Designing a nanobody against nucleoid-associated protein CFH44_00149

The target is nucleoid-associated protein CFH44_00149 from Pseudomonadota: MVGMGDMMGMMKKAKQMQKDMEKMQKDLEKVEMSSTIADMVTVTVSGKGDMKALKIEDSAMADKETLEDMILAAFNDAKDKANAHTEAEMKKITGGINIPGF

The starting nanobody, numbered sequentially along its chain, is: EVQLVESGGGQVETGGSLRLSCQASGSTDSLKFAAWFRQRPGKEREFVATIIVGVGRLTYGSSVKGRFTISRDNAKSTVYLQMNSLKPEDTAVYYCYAVFPSSDSWGQGTQVTVSS

Predicted starting complex, target first:
Amino acid sequence: MVGMGDMMGMMKKAKQMQKDMEKMQKDLEKVEMSSTIADMVTVTVSGKGDMKALKIEDSAMADKETLEDMILAAFNDAKDKANAHTEAEMKKITGGINIPGF
Amino acid sequence: EVQLVESGGGQVETGGSLRLSCQASGSTDSLKFAAWFRQRPGKEREFVATIIVGVGRLTYGSSVKGRFTISRDNAKSTVYLQMNSLKPEDTAVYYCYAVFPSSDSWGQGTQVTVSS
């Protein structure tokens, strides 16, 4: 049976993990991830996945529909990087343990 | 690092067909985006065709629409460009570009020459 001291230790660790996750979530807005497609379109997203910047080289302006495709690809790729970053940071806080809801 | 190798270029008469292949190596990840570009003599590199895999979207440059078809075979990690009804104006070096979760890459280019 888990004793009172063991339960208090587990509660302390859980509270510290909650604080670490709250700090990580605040810091994610300041993290930026960028993707460049075909050396022509660069999209930058925050760690939370919001688009922060879009840069289009003059060479990309010749065909509207293919430019739209490159913008979509750049955003999706940058968002995937941001998601991977968030997953890596979560793993550091949890020690590699999956926590439901987090 | 993913490496792309184009093949299938060559010389063909006006009205003929060629199929370009772009095979990826060094990655087990799924393709996210691919495009064919071309550079005609004395011209800047221009779009030919694009594919966005997750959205299932295919787009073609106006000069090749209806004549060229982009496709892929995930099992072979290969992107294709089927070029039909070729014209002398299609003479160019054709480049493959592809994006994977781990990286993006350009191929070395393959020459297509369409004679009159």
């Amino acid at each position: 049976m888990v004793g009172m001291g063991d339960m208090m230790g587990m509660m302390k660790k859980a509270k510290q993990m909650q604080k670490d996750m709250e700090k990580m979530q605040k810091d994610l807005e300041k993290v930026e991830m960028s993707s460049t497609i075909a050396d022509m379109v660069t999209v930058t997203v925050s760690g939370k996945g919001d688009m922060k910047a879009l840069k289009i080289e003059d060479s990309a302006m010749a065909d509207k529909e293919t430019l739209e495709d490159m913008i979509l690809a750049a955003f999706n790729d940058a968002k995937d990087k941001a998601n991977a970053h968030t997953e890596a940071e979560m793993k550091k806080i949890t020690g590699g343990i999956n926590i439901p809801g987090f | 690092e993913v490496q792309l190798v184009e093949s299938g270029g060559g010389q063909v008469e006006t009205g003929g067909s060629l199929r370009l292949s772009c095979q990826a190596s060094g990655s087990t990840d799924s393709l996210k985006f691919a495009a064919w570009f071309r550079q005609r003599p004395g011209k800047e590199r221009e779009f030919v065709a694009t594919i966005i895999v997750g959205v299932g979207r295919l787009t073609y440059g106006s000069s090749v629409k209806g004549r060229f078809t982009i496709s892929r075979d995930n099992a072979k990690s290969t992107v294709y460009l089927q070029m039909n009804s070729l014209k002398p104006e299609d003479t160019a070096v054709y480049y493959c570009y592809a994006v994977f979760p781990s990286s993006d890459s350009w191929g070395q280019g393959t020459q297509v020459t369409v004679s009159s």

None of these binders has been made or tested, so every structure and binding effect is a prediction.

Problem: Round 1 makes the change F33D in CDR1 of the starting design, our first reference. Binder F33 rests against target I37, D69 and A73. Can the variant out-bind the reference?

Solution: No, it is predicted to fall far short, and no reliable bound structure emerges. Aspartate probably fails because it removes a broad nonpolar surface and brings a negative charge near target D69. The reference stays.

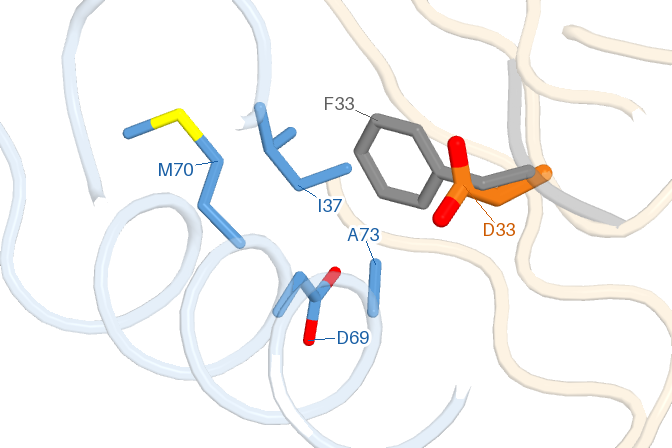
F33D is laid onto the reference pose near target I37, D69, M70 and A73, with the old side chain gray, the new one orange and the target's residues blue. Only one of the repeated predictions is pictured each time, with dashes for its possible hydrogen bonds; only those that persist from model to model count as bonds in the text.

Problem: Round 2 combines R57A in CDR2 with Y97R in CDR3. Binder R57 forms salt bridges with target E68 and D69, while binder Y97 lies against target I37 and A38 and hydrogen-bonds to the A38 backbone. Is it true that the pair would impair recognition?

Solution: True, predicted recognition is severely impaired, and the pair is dropped. The variant cannot be placed with confidence. Losing the charge pairing, the aromatic ring or both could be responsible.

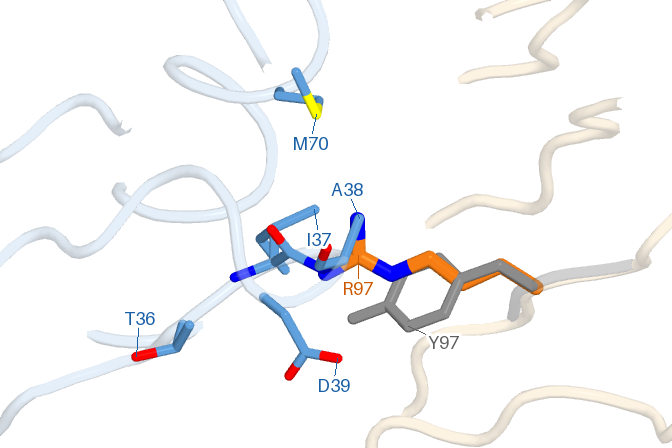
Y97R is laid onto the reference pose beside target I37, A38 and D39.

Problem: Round 3 pairs F33W with I52L in CDR2. Binder F33 touches target I37, D69 and A73, and binder I52 touches target D69 and L72. Assess whether the variant is likely to gain or lose affinity.

Solution: It is predicted to lose affinity, so the reference stands. Its placement is uncertain. Both side chains remain hydrophobic, which suggests that shape matters along this target helix, though neither change can be blamed individually.

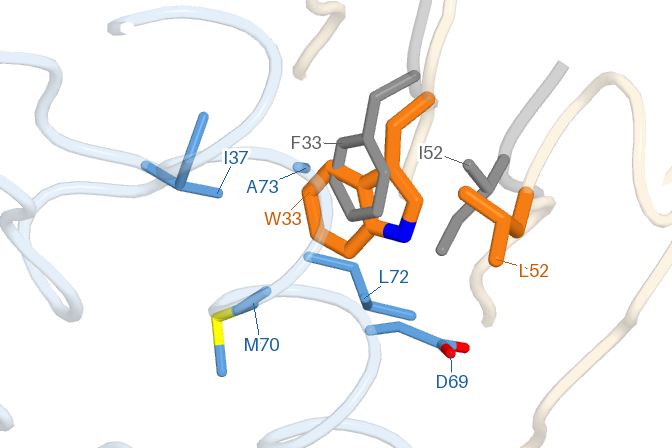
F33W and I52L are shown with target I37, D69, L72 and A73.

Problem: Round 4 tries V99H in CDR3, where the valine only grazes target I37 and D77. Would you expect the variant to keep, gain or lose binding?

Solution: It is expected to gain binding, and V99H enters the reference. Binder H99 settles against target I37 and hydrogen-bonds to target D77 and the T36 backbone. Binder R57 also gains contact with target L72. Histidine seems to suit this partly polar site because its ring offers both a packing surface and nitrogens for hydrogen bonding.

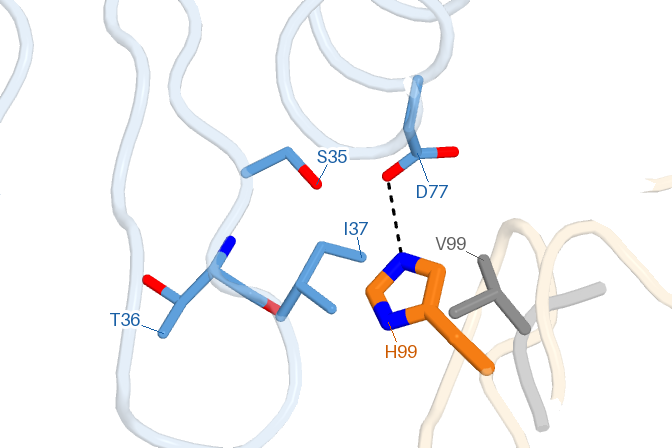
V99H is shown with target S35, T36, I37 and D77.

Problem: Round 5 tries R57H. The arginine forms salt bridges with target E68 and D69 and leans on D69 and L72. Does the change improve complementarity at the interface?

Solution: No, modelled binding worsens, and R57 stays. The histidine merely brushes target D69. Shorter and mostly uncharged at neutral pH, it probably cannot replace arginine against this acidic patch.

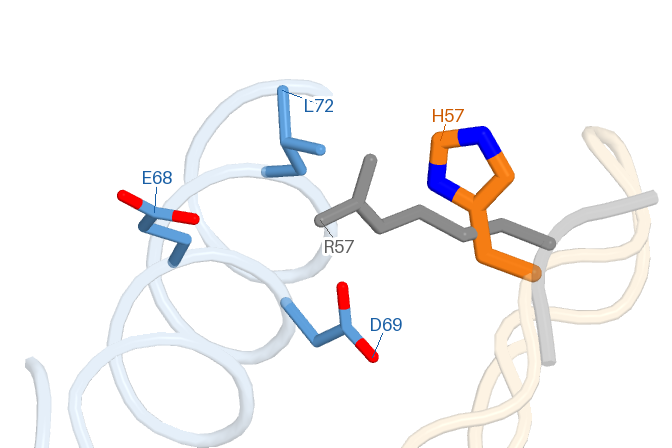
R57H is shown with target E68, D69 and L72.

Problem: Round 6 combines F33I and Y97S. The phenylalanine meets target I37, D69 and A73, and the tyrosine meets target I37 and A38, bonding to the latter's backbone. Can this variant out-bind the reference?

Solution: No, its predicted binding falls far short, and it is set aside. There is no dependable pose to inspect. Removing two rings around target I37 plausibly leaves that surface poorly covered, but their separate effects are unknown.

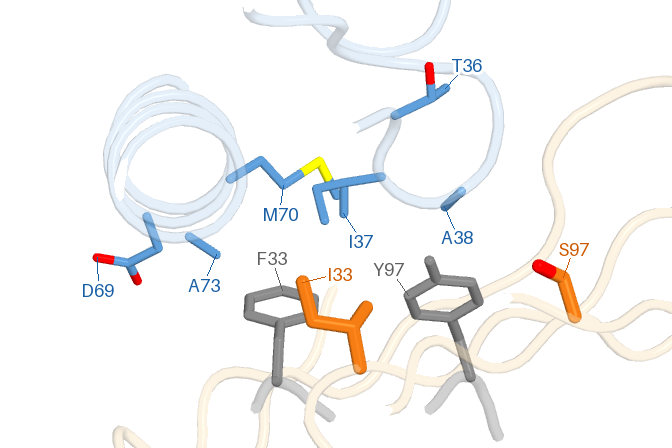
F33I and Y97S are shown with target I37, A38, D69 and A73.

Problem: Round 7 joins F33W to T59S in CDR2. Binder F33 contacts target I37, D69 and A73, while binder T59 touches target E65 and hydrogen-bonds to D69. The claim is that these changes would impair recognition. True?

Solution: True, computed recognition suffers greatly, and neither is kept. Binder W33 contacts target I37, M70 and A73, and binder S59 still bonds to target D69. Elsewhere, binder T50 loses its hydrogen bond to target D69, and binder R57 its salt bridge to target E68. The larger ring may shift the interface, although T59S could contribute.

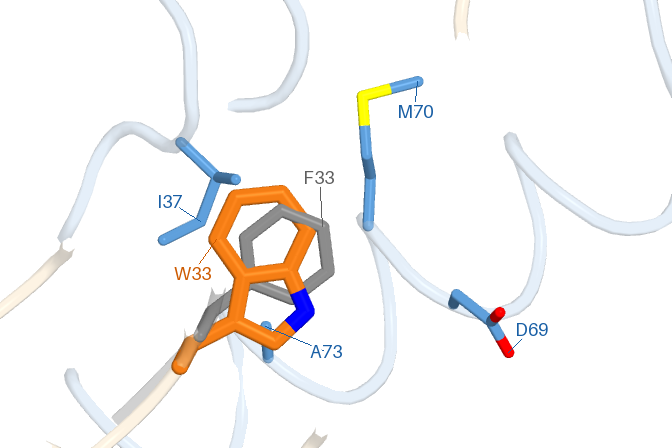
F33W is shown with target I37, D69, M70 and A73.

Problem: Round 8 makes Y97G alone. The tyrosine covers target I37 and A38 and hydrogen-bonds to the A38 backbone. Assess whether affinity is likely to rise or fall.

Solution: Affinity is predicted to fall sharply, so Y97 stays. No trustworthy pose is found. This single change shows that the position matters in its own right, probably through the tyrosine's packing and hydrogen bond, though glycine may also loosen the binder's backbone.

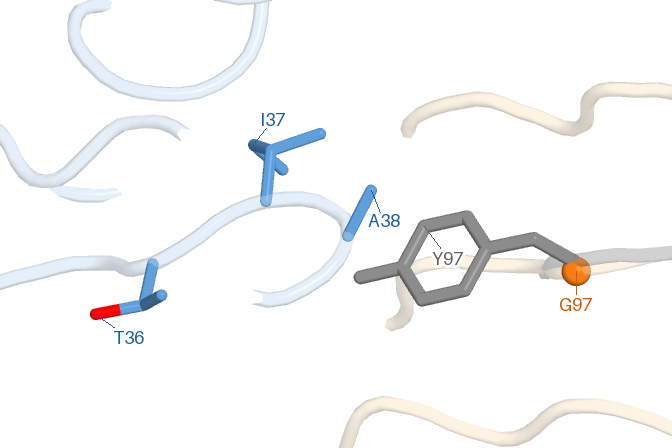
Y97G is laid onto the reference pose beside target T36, I37 and A38.

Problem: Round 9 combines T59N and H99L. The threonine touches target E65 and bonds to D69; the histidine touches target I37 and bonds to T36 and D77. Is the variant expected to keep, gain or lose binding?

Solution: It is expected to keep about the same binding, and the reference is unchanged. Binder N59 touches and hydrogen-bonds to target D69, while binder L99 rests on target I37 and D77 without hydrogen bonds. Leucine's packing may be an adequate substitute, or the two changes may offset each other.

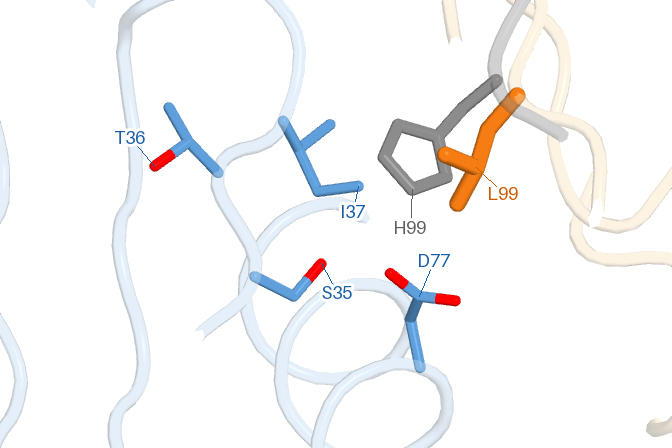
H99L is shown with target S35, T36, I37 and D77.

Problem: Round 10 pairs F33Y with Y97P. The phenylalanine sits against target I37, D69 and A73, and the original tyrosine against target I37 and A38, with its backbone hydrogen bond. Does the pair improve complementarity?

Solution: No, predicted binding is much worse, and the pair is discarded. The bound arrangement is unresolved. Proline removes the tyrosine ring and constrains the backbone, which could suffice given round 8, so F33Y cannot be judged separately.

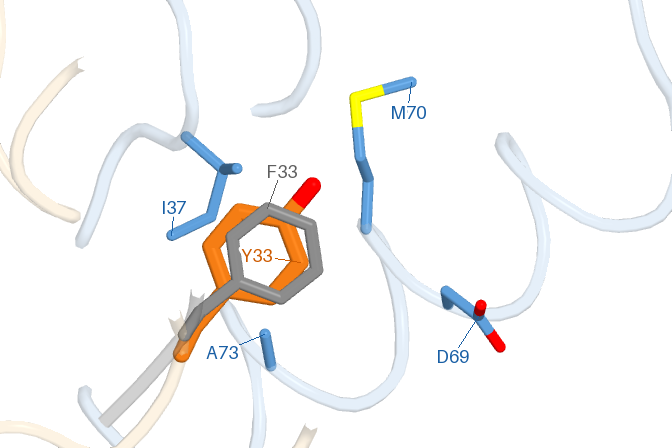
F33Y is shown with target I37, D69, M70 and A73.

Problem: Round 11 tries H99F. The histidine lies on target I37 and hydrogen-bonds to target D77 and the T36 backbone. Can the variant out-bind the reference?

Solution: No, it falls short in the prediction, and H99 stays. Phenylalanine contacts target I37 and D77 but makes neither hydrogen bond, and binder framework residue W106 loses its bond to target D39. Since leucine is tolerated alongside T59N, the cost may reflect the bulky, rigid ring as well as the missing polar groups.

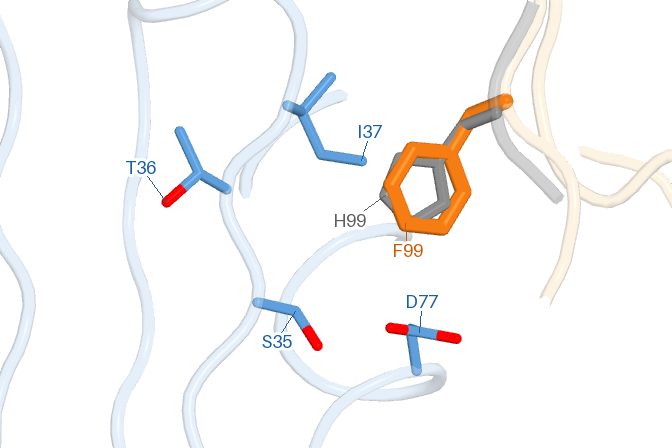
H99F is shown with target S35, T36, I37 and D77.

Problem: Round 12 combines G54R in CDR2 with H99L. The glycine has no lasting contact with the target, while the histidine engages target T36, I37 and D77. Is it true that the pair would impair recognition?

Solution: True, predicted recognition is far poorer, and the reference holds. With no credible pose, contacts cannot explain why. H99L also appears in the tie of round 9, so suspicion falls on the long arginine, but the absence of T59N leaves this unproven.

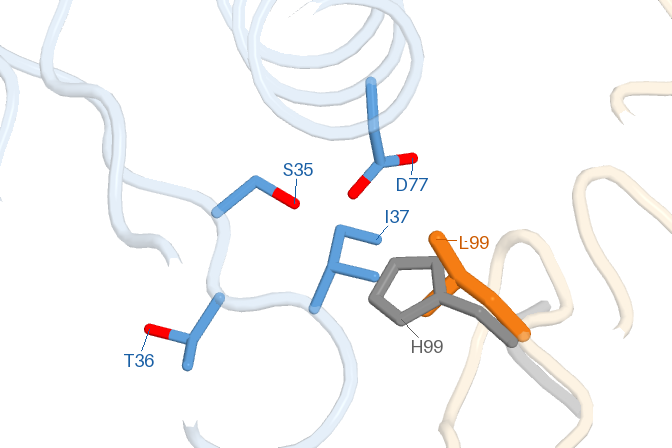
H99L is laid onto the reference pose beside target T36, I37 and D77.

Problem: Round 13 makes T50H and G54H, both in CDR2. The threonine hydrogen-bonds to target D69, and the glycine has no regular partner. Assess whether the variant is likely to gain or lose affinity.

Solution: It is predicted to gain affinity, and both changes join V99H in the reference. Binder H50 retains the bond to target D69 and presses against T66 and D69, while binder H54 reaches target N76. Binder I52 gains contact with target A73. In exchange, binder F33 and R57 stop packing against target D69, and R57 loses its salt bridge to target E68. Broader coverage of the helix probably outweighs these losses, though neither histidine can take sole credit.

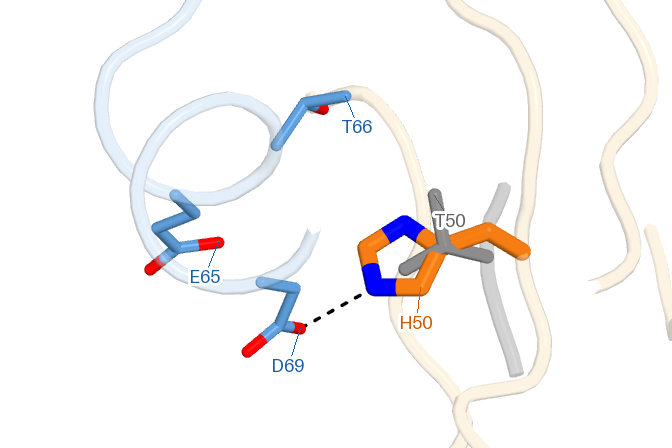
T50H is shown with target E65, T66 and D69.

Problem: Round 14 tries H50Y. The histidine contacts target T66 and D69 and hydrogen-bonds to the latter. Would you expect binding to hold, rise or fall?

Solution: Binding is expected to fall, so H50 stays. Tyrosine makes the same contacts, but binder F33 parts from target M70, and binder I52 from target L72 and A73. The longer side chain may prop its neighbours away from the helix.

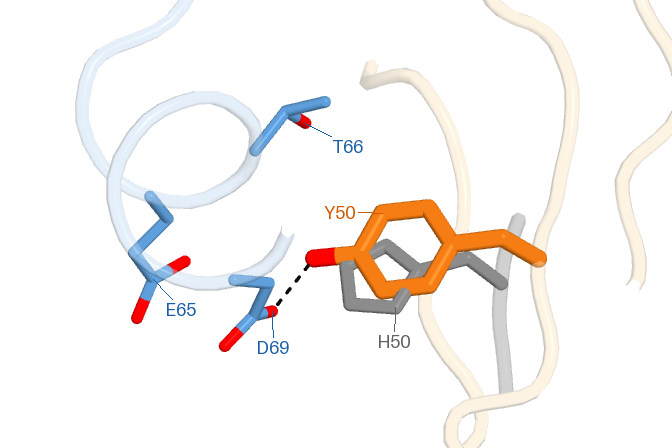
H50Y is shown with target E65, T66 and D69.

Problem: Round 15 combines T59N with P101S in CDR3. The threonine touches target E65 and bonds to D69, while the proline only skims target D77 and K81. Does the pair improve complementarity?

Solution: Yes, modelled binding improves, and both changes are carried forward. Binder N59 hydrogen-bonds to target E65 instead of D69, while binder S101 still only skims target D77 and K81. Asparagine has a different partner than in round 9, perhaps because binder H50 now sits against target D69. The new bond may help, but so may altered loop flexibility from replacing proline.

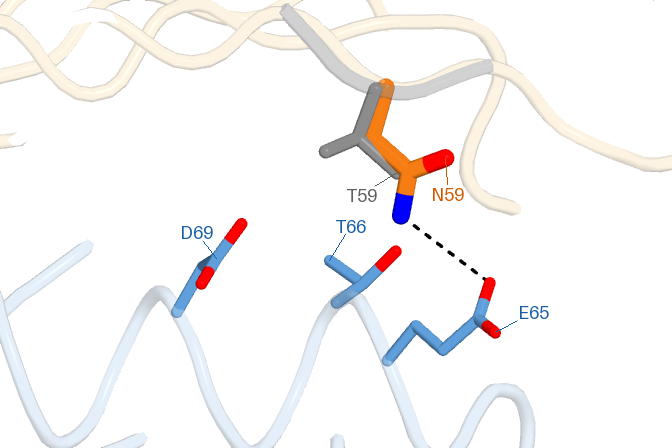
T59N is shown with target E65, T66 and D69.

Problem: Round 16 tries H50S. The histidine rests on target T66 and D69, with a hydrogen bond to D69. Can this variant out-bind the reference?

Solution: No, it is predicted to fall short, and H50 remains. Serine hardly reaches target D69, and binder N59 loses its bond to target E65. Together with round 14, this suggests that serine is too small here and tyrosine too large.

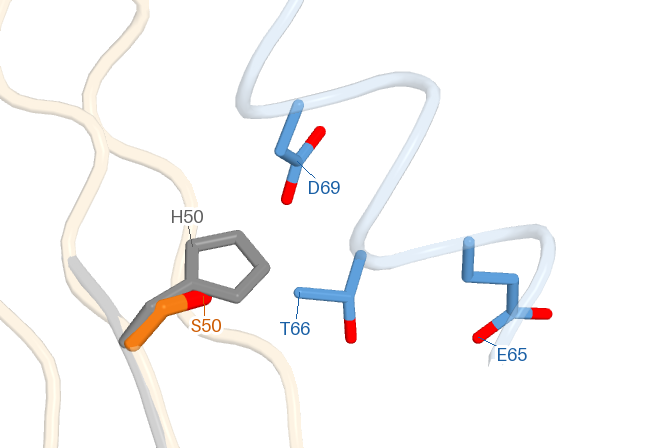
H50S is shown with target E65, T66 and D69.

Problem: Round 17 pairs I52V with S102D in CDR3. The isoleucine contacts target D69, L72 and A73, while the serine has no consistent target contact. The claim is that the pair would impair recognition. True?

Solution: Not true; predicted recognition stays about level, and the reference is retained. Binder V52 keeps target D69 and A73 but lets go of L72, and binder D102 finds no stable partner. That lost contact may be dispensable, unless S102D compensates indirectly.

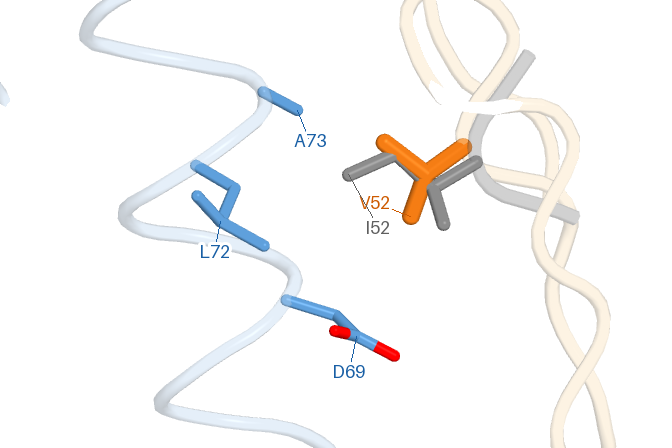
I52V is shown with target D69, L72 and A73.

The best design overall comes from round 15 and carries T50H, G54H, T59N, V99H and P101S. It is predicted to bind far better than the start, with moderate confidence in its modelled interface.

Its sequence is: EVQLVESGGGQVETGGSLRLSCQASGSTDSLKFAAWFRQRPGKEREFVAHIIVHVGRLNYGSSVKGRFTISRDNAKSTVYLQMNSLKPEDTAVYYCYAHFSSSDSWGQGTQVTVSS

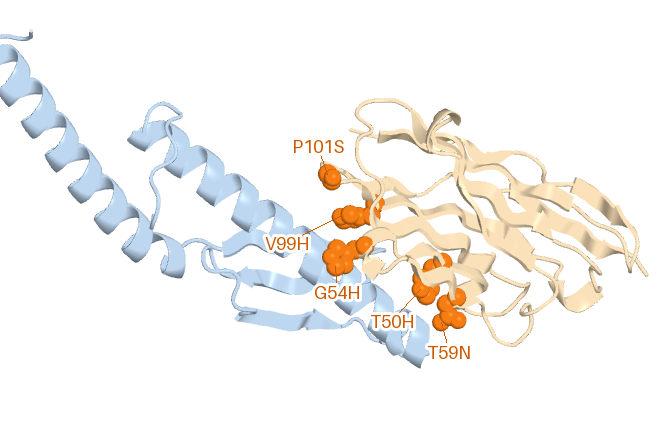
The final complex is shown with the target pale blue, the binder pale orange and the side chains that differ from the start as orange spheres.

The predictions favor an aromatic core. Binder F33 covers target I37, M70 and A73, and binder Y97 covers target I37 and A38 while bonding to the A38 backbone. Every variant that alters either fares worse. In the binder's framework, F37 meets target A38 and M40, F47 meets target D63 and T66, and W106 meets target A38 and D39, although no round tests these positions.

Around that core, they favor positive charges and hydrogen-bond donors facing the target's acidic helix: binder R57 for target D69, binder N59 for target E65, and the untested binder K32 for target D77 and D80. Histidine suits binder positions 50 and 99, where it both packs and bonds, and in the final model binder H54 does the same with target N76. Binder position 52 appears to suit a compact hydrophobe such as isoleucine or valine. The changes to avoid are a negative charge at binder position 33, loss of the tyrosine at 97 or the arginine at 57, a very small residue at 50, and rings larger than histidine's at 50 or 99.